# Side-chain chemistry at a nanobody interface with an archaeal PRC-barrel protein

A surface that mixes asparagines and aspartates with tyrosines and isoleucines poses a double problem for a binder. Polar groups that lose their water need new hydrogen-bond partners, while the nonpolar groups beside them need a close fit. The strands and loops of this archaeal PRC-barrel domain-containing protein present such a surface to a nanobody.

Target sequence: MRAELTSLFGLNIYTNNGVYVGKLQDLVIDVEEQKVTGLAVSDINRELFDISSRGIIIPYRWVITAADIIIIRDVIQRYKKRKED

Starting nanobody: EVQLVESGGGLVQPGGSLTLSCAASGFTVSDYHNAWYRQAPGKKRELVAGIARSGRTEYMDSVKGRFTISRDNAKNSVYLQMNSLRAEDTAVYYCAALPGTGPPPKDYWGQGTLVTVSS

Predicted starting complex, target first:
């Protein structure tokens, strides 16, 4: 897929289940391979991510589409241990 | 008041057709990425079709060629034309309006309309 990088920054990211993930802040590239390898995501949905960091890195291979929103595969385990029976 | 209201669901035989409608009130639907999702019993909700603010459309592989998403800006509405329906299309269908930017996003979802494909 080919897209203008400036059109992607700031876009909201959703899973293909429609769950909000966060906002695209930056891209991670492998300079030697000259390819995008990841998405640096800010404003993350704290219901999905029980972490103290302000952002996460999502592998680029999870991206399904990038247009006026970004949609990623539903491979994020939403884990917040609430109760074990 | 802001809402999306789906309609057009019902019982249909395999091979049949239905048109789902999604009427928006309290906001301009074309300012958002619009999408139809569906959730079958015991399954996770999944994207069916989307239409960008530009008008670019996308479809899940299993519905390509059978379903068509469209938007009528004058009626502030989004549609899903479903043709050649199959039993696996049975689900509750949800309309969504997803903002492209803005944290945290203010997205809108309808309550859903049931589509049952059964002989």
């Amino acid at each position: 897929m080919r897209a203008e990088l400036t059109s992607l920054f700031g876009l909201n990211i959703y899973t293909n289940n429609g769950v909000y993930v966060g906002k695209l802040q930056d891209l991670v590239i492998d300079v030697e391979e000259q390819k995008v390898t990841g998405l640096a995501v800010s404003d993350i949905n704290r219901e999905l991510f029980d972490i103290s960091s302000r952002g996460i890195i999502i592998p680029y291979r999870w991206v399904i589409t990038a247009a006026d929103i970004i949609i990623i595969r539903d491979v994020i385990q939403r884990y917040k241990k609430r109760k074990e029976d | 008041e802001v809402q999306l209201v789906e309609s057009g669901g019902g019982l249909v035989q395999p091979g049949g057709s239905l048109t789902l409608s999604c009427a928006a009130s309290g906001f301009t639907v074309s300012d958002y990425h619009n999408a139809w999702y569906r959730q079958a019993p015991g399954k996770k909700r999944e994207l069916v079709a989307g239409i960008a603010r530009s008008g670019r459309t996308e479809y899940m592989d299993s519905v390509k060629g059978r379903f068509t998403i469209s938007r009528d800006n004058a009626k502030n509405s989004v549609y899903l034309q479903m043709n050649s329906l199959r039993a696996e299309d049975t689900a509750v269908y949800y309309c969504a309006a997803l903002p492209g930017t803005g944290p945290p996003p203010k997205d809108y979802w309808g309550q859903g309309t049931l589509v049952t494909v059964s002989s």

Nothing here is measured in a laboratory: both the structures and the effect of each change are computed. Residues are numbered sequentially along each chain, not by an antibody scheme. Each design is made from and compared with the baseline, the best design so far.

Initially, the binder's CDR3 loop lies against target Leu11, Asn12, Tyr14, Tyr20 and Ile69, while CDR1 and CDR2 meet at target Asp68. The framework contacts the target's Asn16–Gly18 loop and Asp74.

## Gly102Val

With Gly102Val in place, the binder is predicted to match the baseline. Like the glycine, this CDR3 valine only grazes target Asn12, so its added nonpolar surface finds little to cover. Binder Pro99 gains a backbone hydrogen bond to target Tyr14, but the change is not kept.

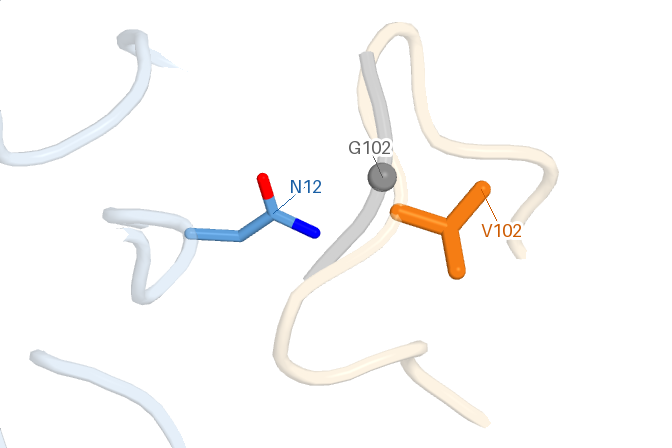
Gly102Val beside target Asn12, with the old side chain gray, the new one orange and target residues blue. In every panel, a dashed line is a polar contact in that particular model; the text goes by what most predictions agree on, which may be fewer bonds.

## Gly100Asp

In the modelled complex, the Gly100Asp variant binds about as favorably as the baseline. This CDR3 residue keeps its main-chain hydrogen bond with target Asn12 and now rests against target Asp68, while binder Pro99 again bonds to Tyr14. Bringing two carboxylates together may offset the added contact. Glycine stays.

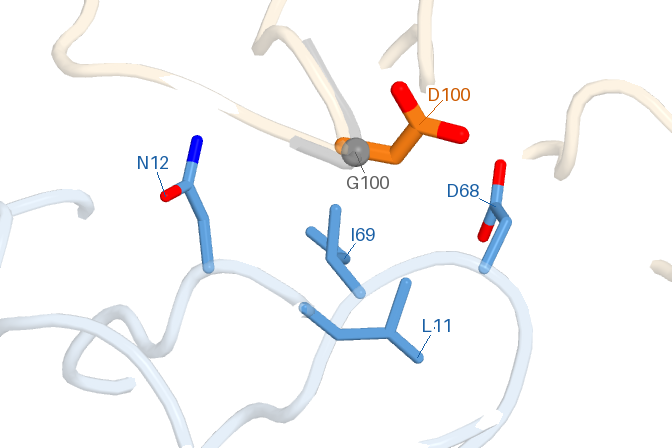
Gly100Asp with target Leu11, Asn12, Asp68 and Ile69.

## Arg53Ile

The computed effect of Arg53Ile is neutral for binding. In CDR2, isoleucine trades the arginine's salt bridge with target Asp68 for simple packing, and the backbone hydrogen bond survives. The salt bridge thus seems dispensable, perhaps because water competes for its charges. The baseline is unchanged.

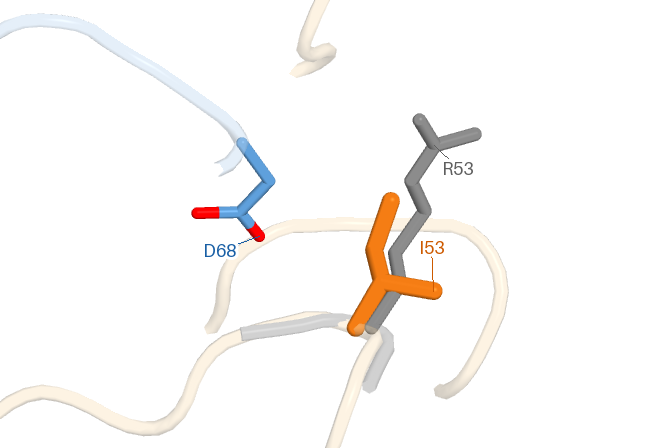
Arg53Ile beside target Asp68.

## Ala52Pro

Next to the baseline, the Ala52Pro variant is expected to bind about equally well. The CDR2 alanine only brushes target Asp68, whereas proline settles against target Ala67. A compact ring evidently fits beside this loop without adding much, and it is not adopted.

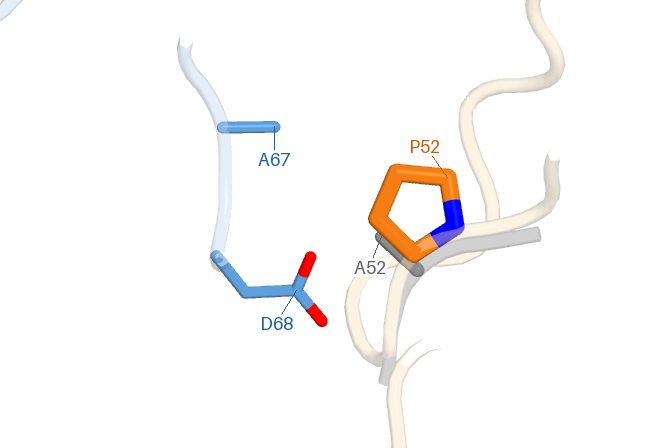
Ala52Pro with target Ala67 and Asp68.

## Ala52Lys/Leu98Glu

The predicted outcome of Ala52Lys/Leu98Glu is a large loss of binding. The variant cannot be placed reliably, so its contacts are unknown. In the baseline, binder Leu98 in CDR3 covers target Tyr14 and Ile69, and Ala52 sits near target Asp68. A carboxylate on that nonpolar patch could be costly, as could a long lysine beside the loop. Both are discarded.

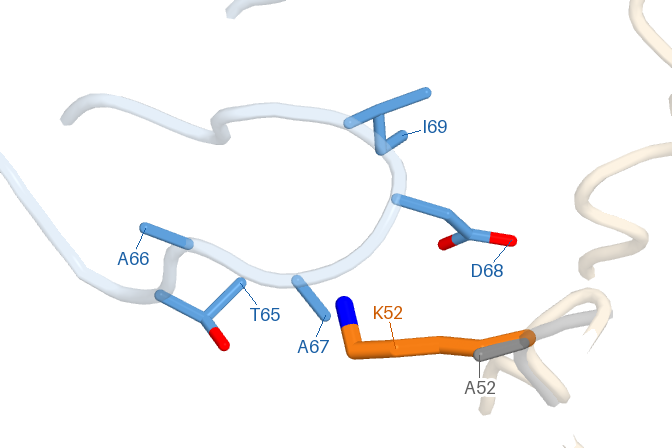
Ala52Lys, laid onto the earlier design's pose, with target Thr65 through Ile69.

## Pro103Ser

With Pro103Ser in place, the binder is predicted to outbind the baseline. The CDR3 proline scarcely reaches target Asp43, but serine sits against it and forms a hydrogen bond. Unlike proline, serine can donate to a carboxylate, which plausibly explains the gain. Binder Gly102 also acquires a backbone bond to target Asn12. This design becomes the baseline.

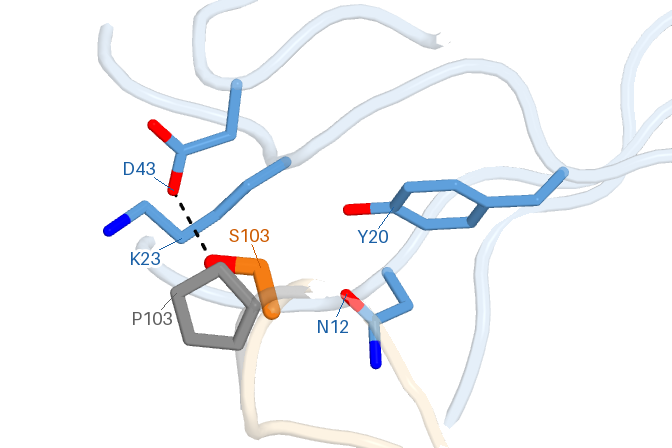
Pro103Ser with target Asn12, Tyr20, Lys23 and Asp43.

## Glu58Phe

In the modelled complex, the Glu58Phe variant binds less favorably than the baseline. The CDR2 glutamate hydrogen-bonds to target Thr65, whereas phenylalanine can only lean on it. Added packing of binder Leu47 on target Ile71 and Leu98 on target Ile69 does not compensate, suggesting that the threonine prefers a polar neighbor. Glutamate is retained.

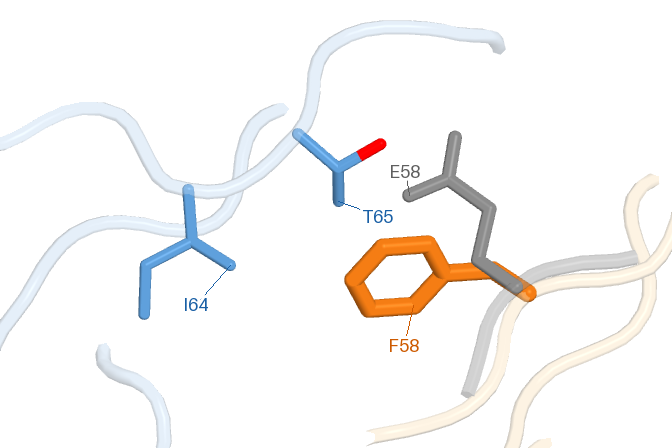
Glu58Phe with target Ile64 and Thr65.

## His33Tyr

His33Tyr has a neutral computed effect on binding. The CDR1 histidine hydrogen-bonds to target Asp68 and lies against it and Ile69; tyrosine gives up the bond and covers Ile69 and Ile71. Binder Leu47, Leu98 and Asp107 also gain packing, so broader contact may balance the lost bond. Histidine stays.

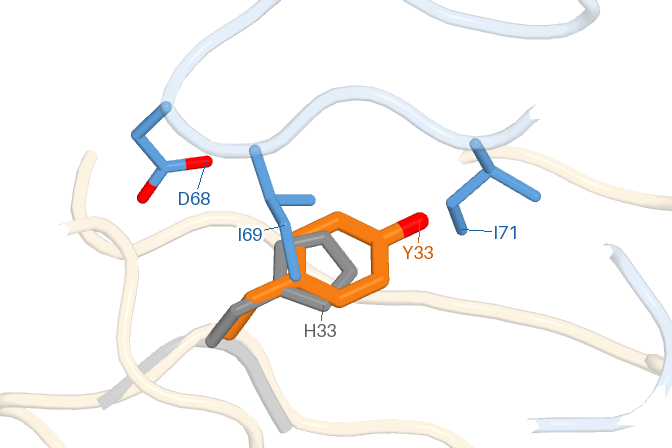
His33Tyr with target Asp68, Ile69 and Ile71.

## Gly100Thr/Asp107Asn

Next to the baseline, the Gly100Thr/Asp107Asn variant is expected to bind better. In CDR3, Thr100 preserves the main-chain bond with target Asn12 and adds packing against Asp68 and Ile69. Binder Asn107 hydrogen-bonds to target Tyr14, which the aspartate hardly met. Elsewhere, binder Ala52 closes on target Asp68 and Pro105 leaves target Asn12.

Filling space without adding charge may help, as may the new bond, but neither change is tested alone. Both enter the baseline.

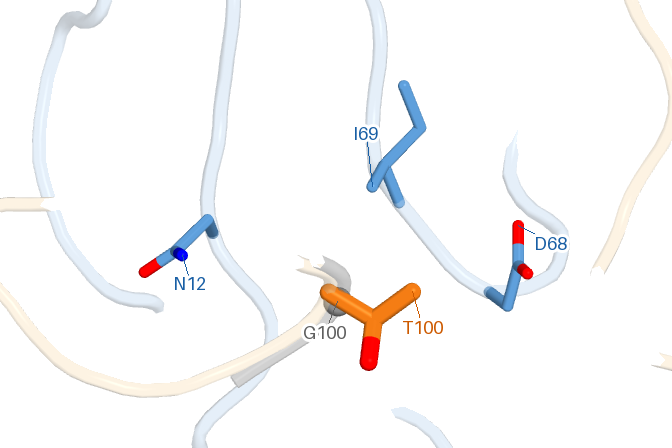
Gly100Thr with target Asn12, Asp68 and Ile69.

## Ala52His/Pro105Ser

For Ala52His/Pro105Ser, the predicted outcome is a large loss. Histidine keeps the alanine's contact with target Asp68, adds a hydrogen bond to it and reaches Ala67. In CDR3, however, serine holds no stable contact where proline lay against target Tyr14 and Tyr20. Binder Ser103 also loses target Asp43, although Pro104 picks up Tyr20.

Proline rings pack well on aromatic faces, so that loss is a plausible cause, though the histidine cannot be excluded. Neither change is kept.

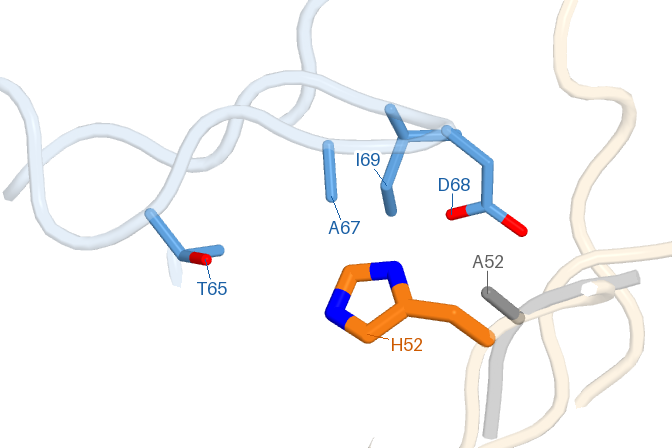
Ala52His with target Thr65, Ala67, Asp68 and Ile69.

## Leu98Val/Pro104Ile

With Leu98Val/Pro104Ile in CDR3, the binder is predicted to fall far below the baseline. Valine keeps the leucine's contact with target Tyr14 and adds Ile69. Isoleucine packs and makes a backbone bond at target Tyr20, which proline only skimmed, and binder Asn107 bonds to the backbone of target Gly18.

Against these gains, binder Ala52, Ser103 and Pro105 lose packing on target Asp68, Asp43 and Tyr14, respectively. The loop may sit less well, but the contacts do not clearly explain so large a drop. The pair is rejected.

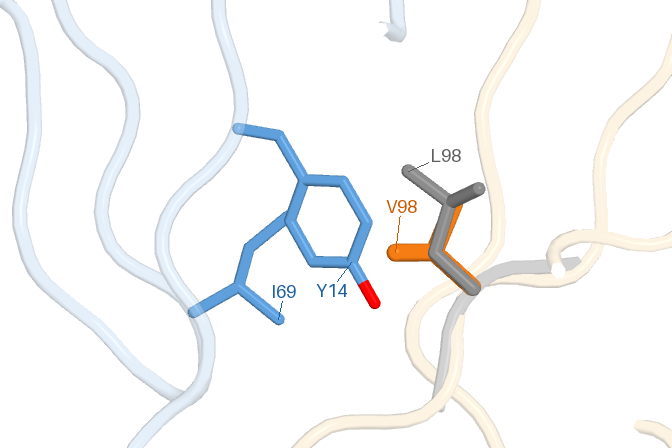
Leu98Val with target Tyr14 and Ile69.

## Pro99Asp

In the modelled complex, the Pro99Asp variant binds more favorably than the baseline. Old and new residues alike make backbone hydrogen bonds to target Asn12 and Tyr14. Further along CDR3, Thr101 exchanges its contacts with target Leu11 and Asn12 for a backbone bond to Lys23, and binder Ser103 loses packing on target Asp43. The cause is not obvious, though removing the proline ring may let the loop relax. Asp99 is carried forward.

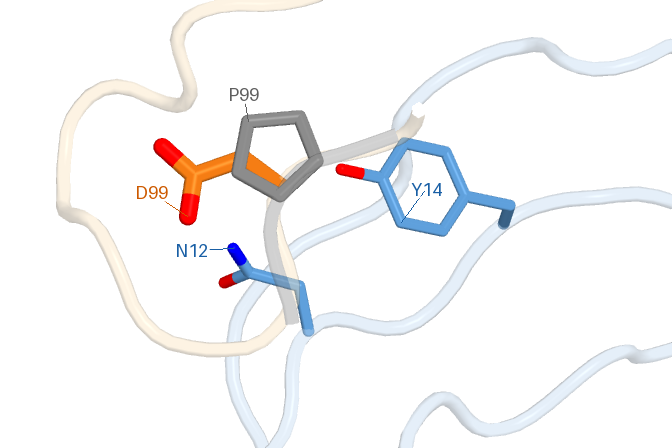
Pro99Asp with target Asn12 and Tyr14.

## Asn107Trp

The computed effect of Asn107Trp is strongly unfavorable for binding. The binder's asparagine both hydrogen-bonds to target Tyr14 and rests against it, while the tryptophan variant yields no trustworthy arrangement of the complex. An indole is probably too large for a space that accepts aspartate or asparagine. The baseline stands.

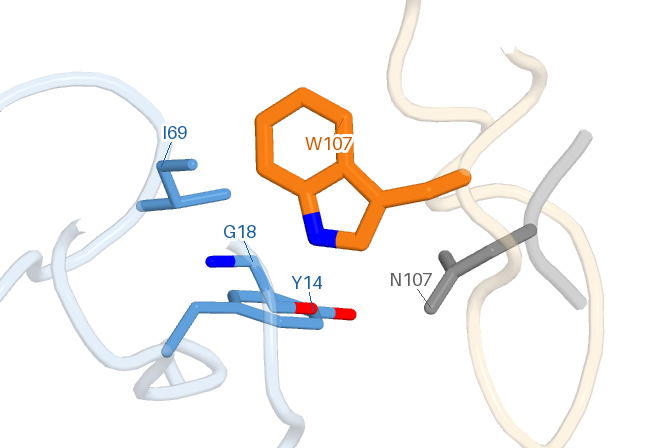
Asn107Trp with target Tyr14, Gly18 and Ile69.

## Asp99Asn/Thr100Tyr

Next to the baseline, the Asp99Asn/Thr100Tyr variant is expected to bind far worse. Both CDR3 positions keep their backbone bonds, but tyrosine lacks the threonine's packing on target Asp68 and Ile69, and binder Ala52 also leaves Asp68. Binder Leu98 and Thr101 regain target Ile69 and Leu11, respectively. The ring may not fit where threonine does, although a cost from Asn99 remains possible. Both changes are dropped.

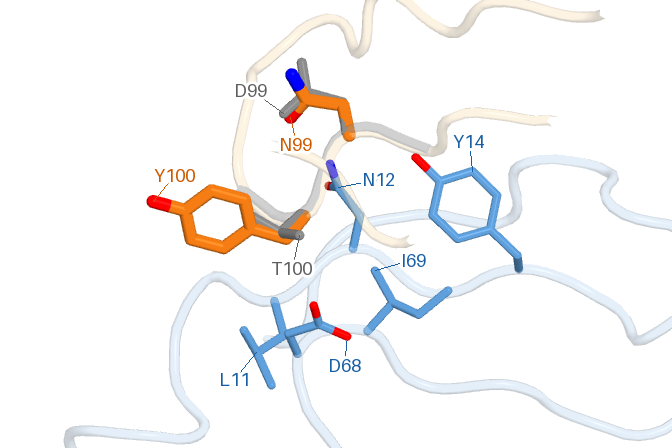
Asp99Asn/Thr100Tyr with target Leu11, Asn12, Tyr14, Asp68 and Ile69.

## Asp99Lys

With Asp99Lys in place, the binder is predicted to match the baseline. The backbone bonds to target Asn12 and Tyr14 persist. Binder Thr101 moves from target Lys23 to Leu11, while Ser103 and Pro105 recover packing on target Asp43 and Tyr14. Tolerance of a reversed charge suggests that the earlier gain here comes from losing proline more than from acquiring an acid. Aspartate stays.

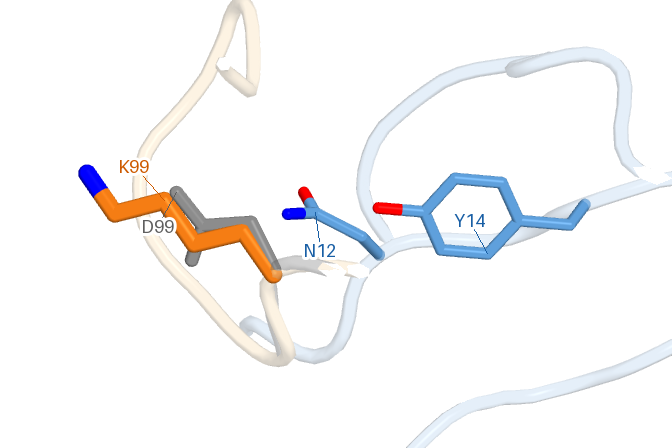
Asp99Lys with target Asn12 and Tyr14.

## Gly102Gln

In the modelled complex, the Gly102Gln variant binds about as favorably as the baseline. Glutamine keeps the glycine's backbone bond to target Asn12, and binder Ser103 regains packing on target Asp43. As with valine, the side chain appears to contribute little, and glycine is retained.

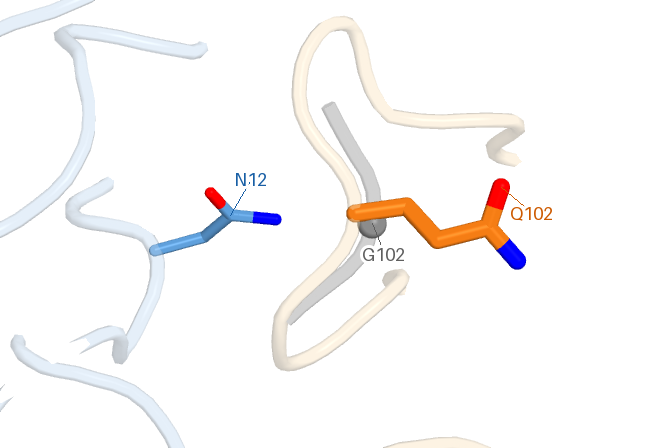
Gly102Gln beside target Asn12.

## Ala52Met/Leu98Gln

The predicted outcome of Ala52Met/Leu98Gln is a large loss. In the baseline, binder Ala52 rests on target Asp68 and Leu98 on target Tyr14; the variant has no dependable placement to compare. As in Ala52Lys/Leu98Glu, added bulk at 52 accompanies added polarity at 98, and either could be responsible. Neither is kept.

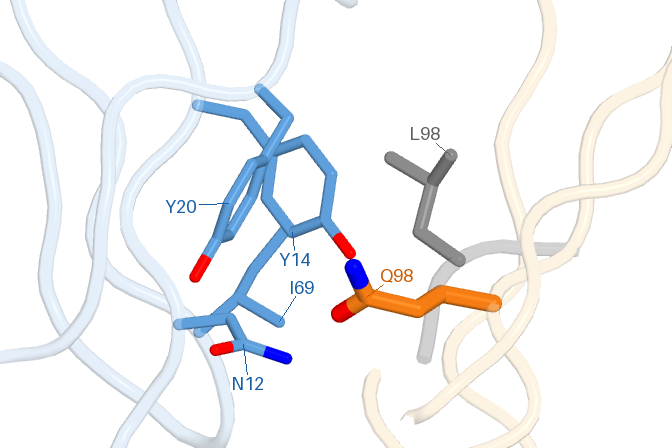
Leu98Gln, laid onto the earlier design's pose, with target Asn12, Tyr14, Tyr20 and Ile69.

## The resulting nanobody

The best design is Pro99Asp/Gly100Thr/Pro103Ser/Asp107Asn, with every change in CDR3. It is predicted to bind far better than the starting nanobody, and its interface is modelled with confidence.

Final sequence: EVQLVESGGGLVQPGGSLTLSCAASGFTVSDYHNAWYRQAPGKKRELVAGIARSGRTEYMDSVKGRFTISRDNAKNSVYLQMNSLRAEDTAVYYCAALDTTGSPPKNYWGQGTLVTVSS

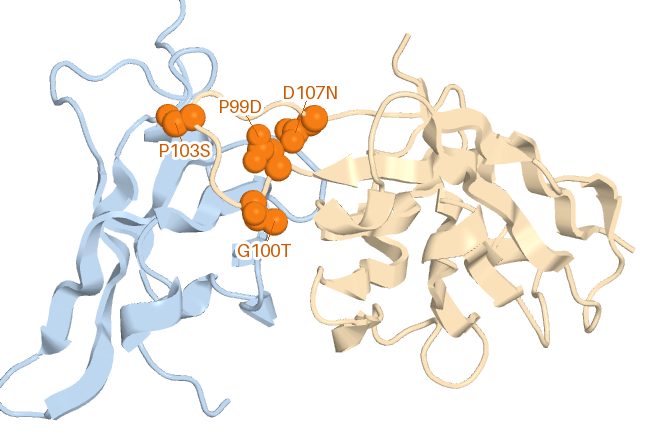
The final complex, with the target pale blue, the binder pale orange and the side chains that differ from the start as orange spheres.

## What this target wants from a binder

The predictions favor a CDR3 whose backbone hydrogen-bonds to target Asn12 and Tyr14, supported by small, uncharged polar side chains. Serine at binder position 103 suits target Asp43. Thr100, against target Asp68 and Ile69, and Asn107, against Tyr14, are favored as a pair. Position 99 accepts either charge in place of proline, and 102 tolerates glycine, valine or glutamine.

Outside CDR3, the predictions prefer glutamate to phenylalanine at binder position 58, although its hydrogen bond to target Thr65 is absent from the final model. Position 33 accepts histidine or tyrosine, 52 alanine or proline, and 53 arginine or isoleucine. Framework Tyr37, Arg45, Leu47 and Trp109 hold the target's Asn16–Gly18 loop, and Lys44 pairs with target Asp74, but their preferences are untested.

The clearest thing to avoid is tryptophan at binder position 107. Larger residues at 52, tyrosine at 100 and replacements of Leu98, Pro104 or Pro105 all accompany large predicted losses, though only in paired changes. The cautious reading is to keep the leucine and prolines near the target's tyrosines, and compact residues at 52 and 100 beside target Asp68.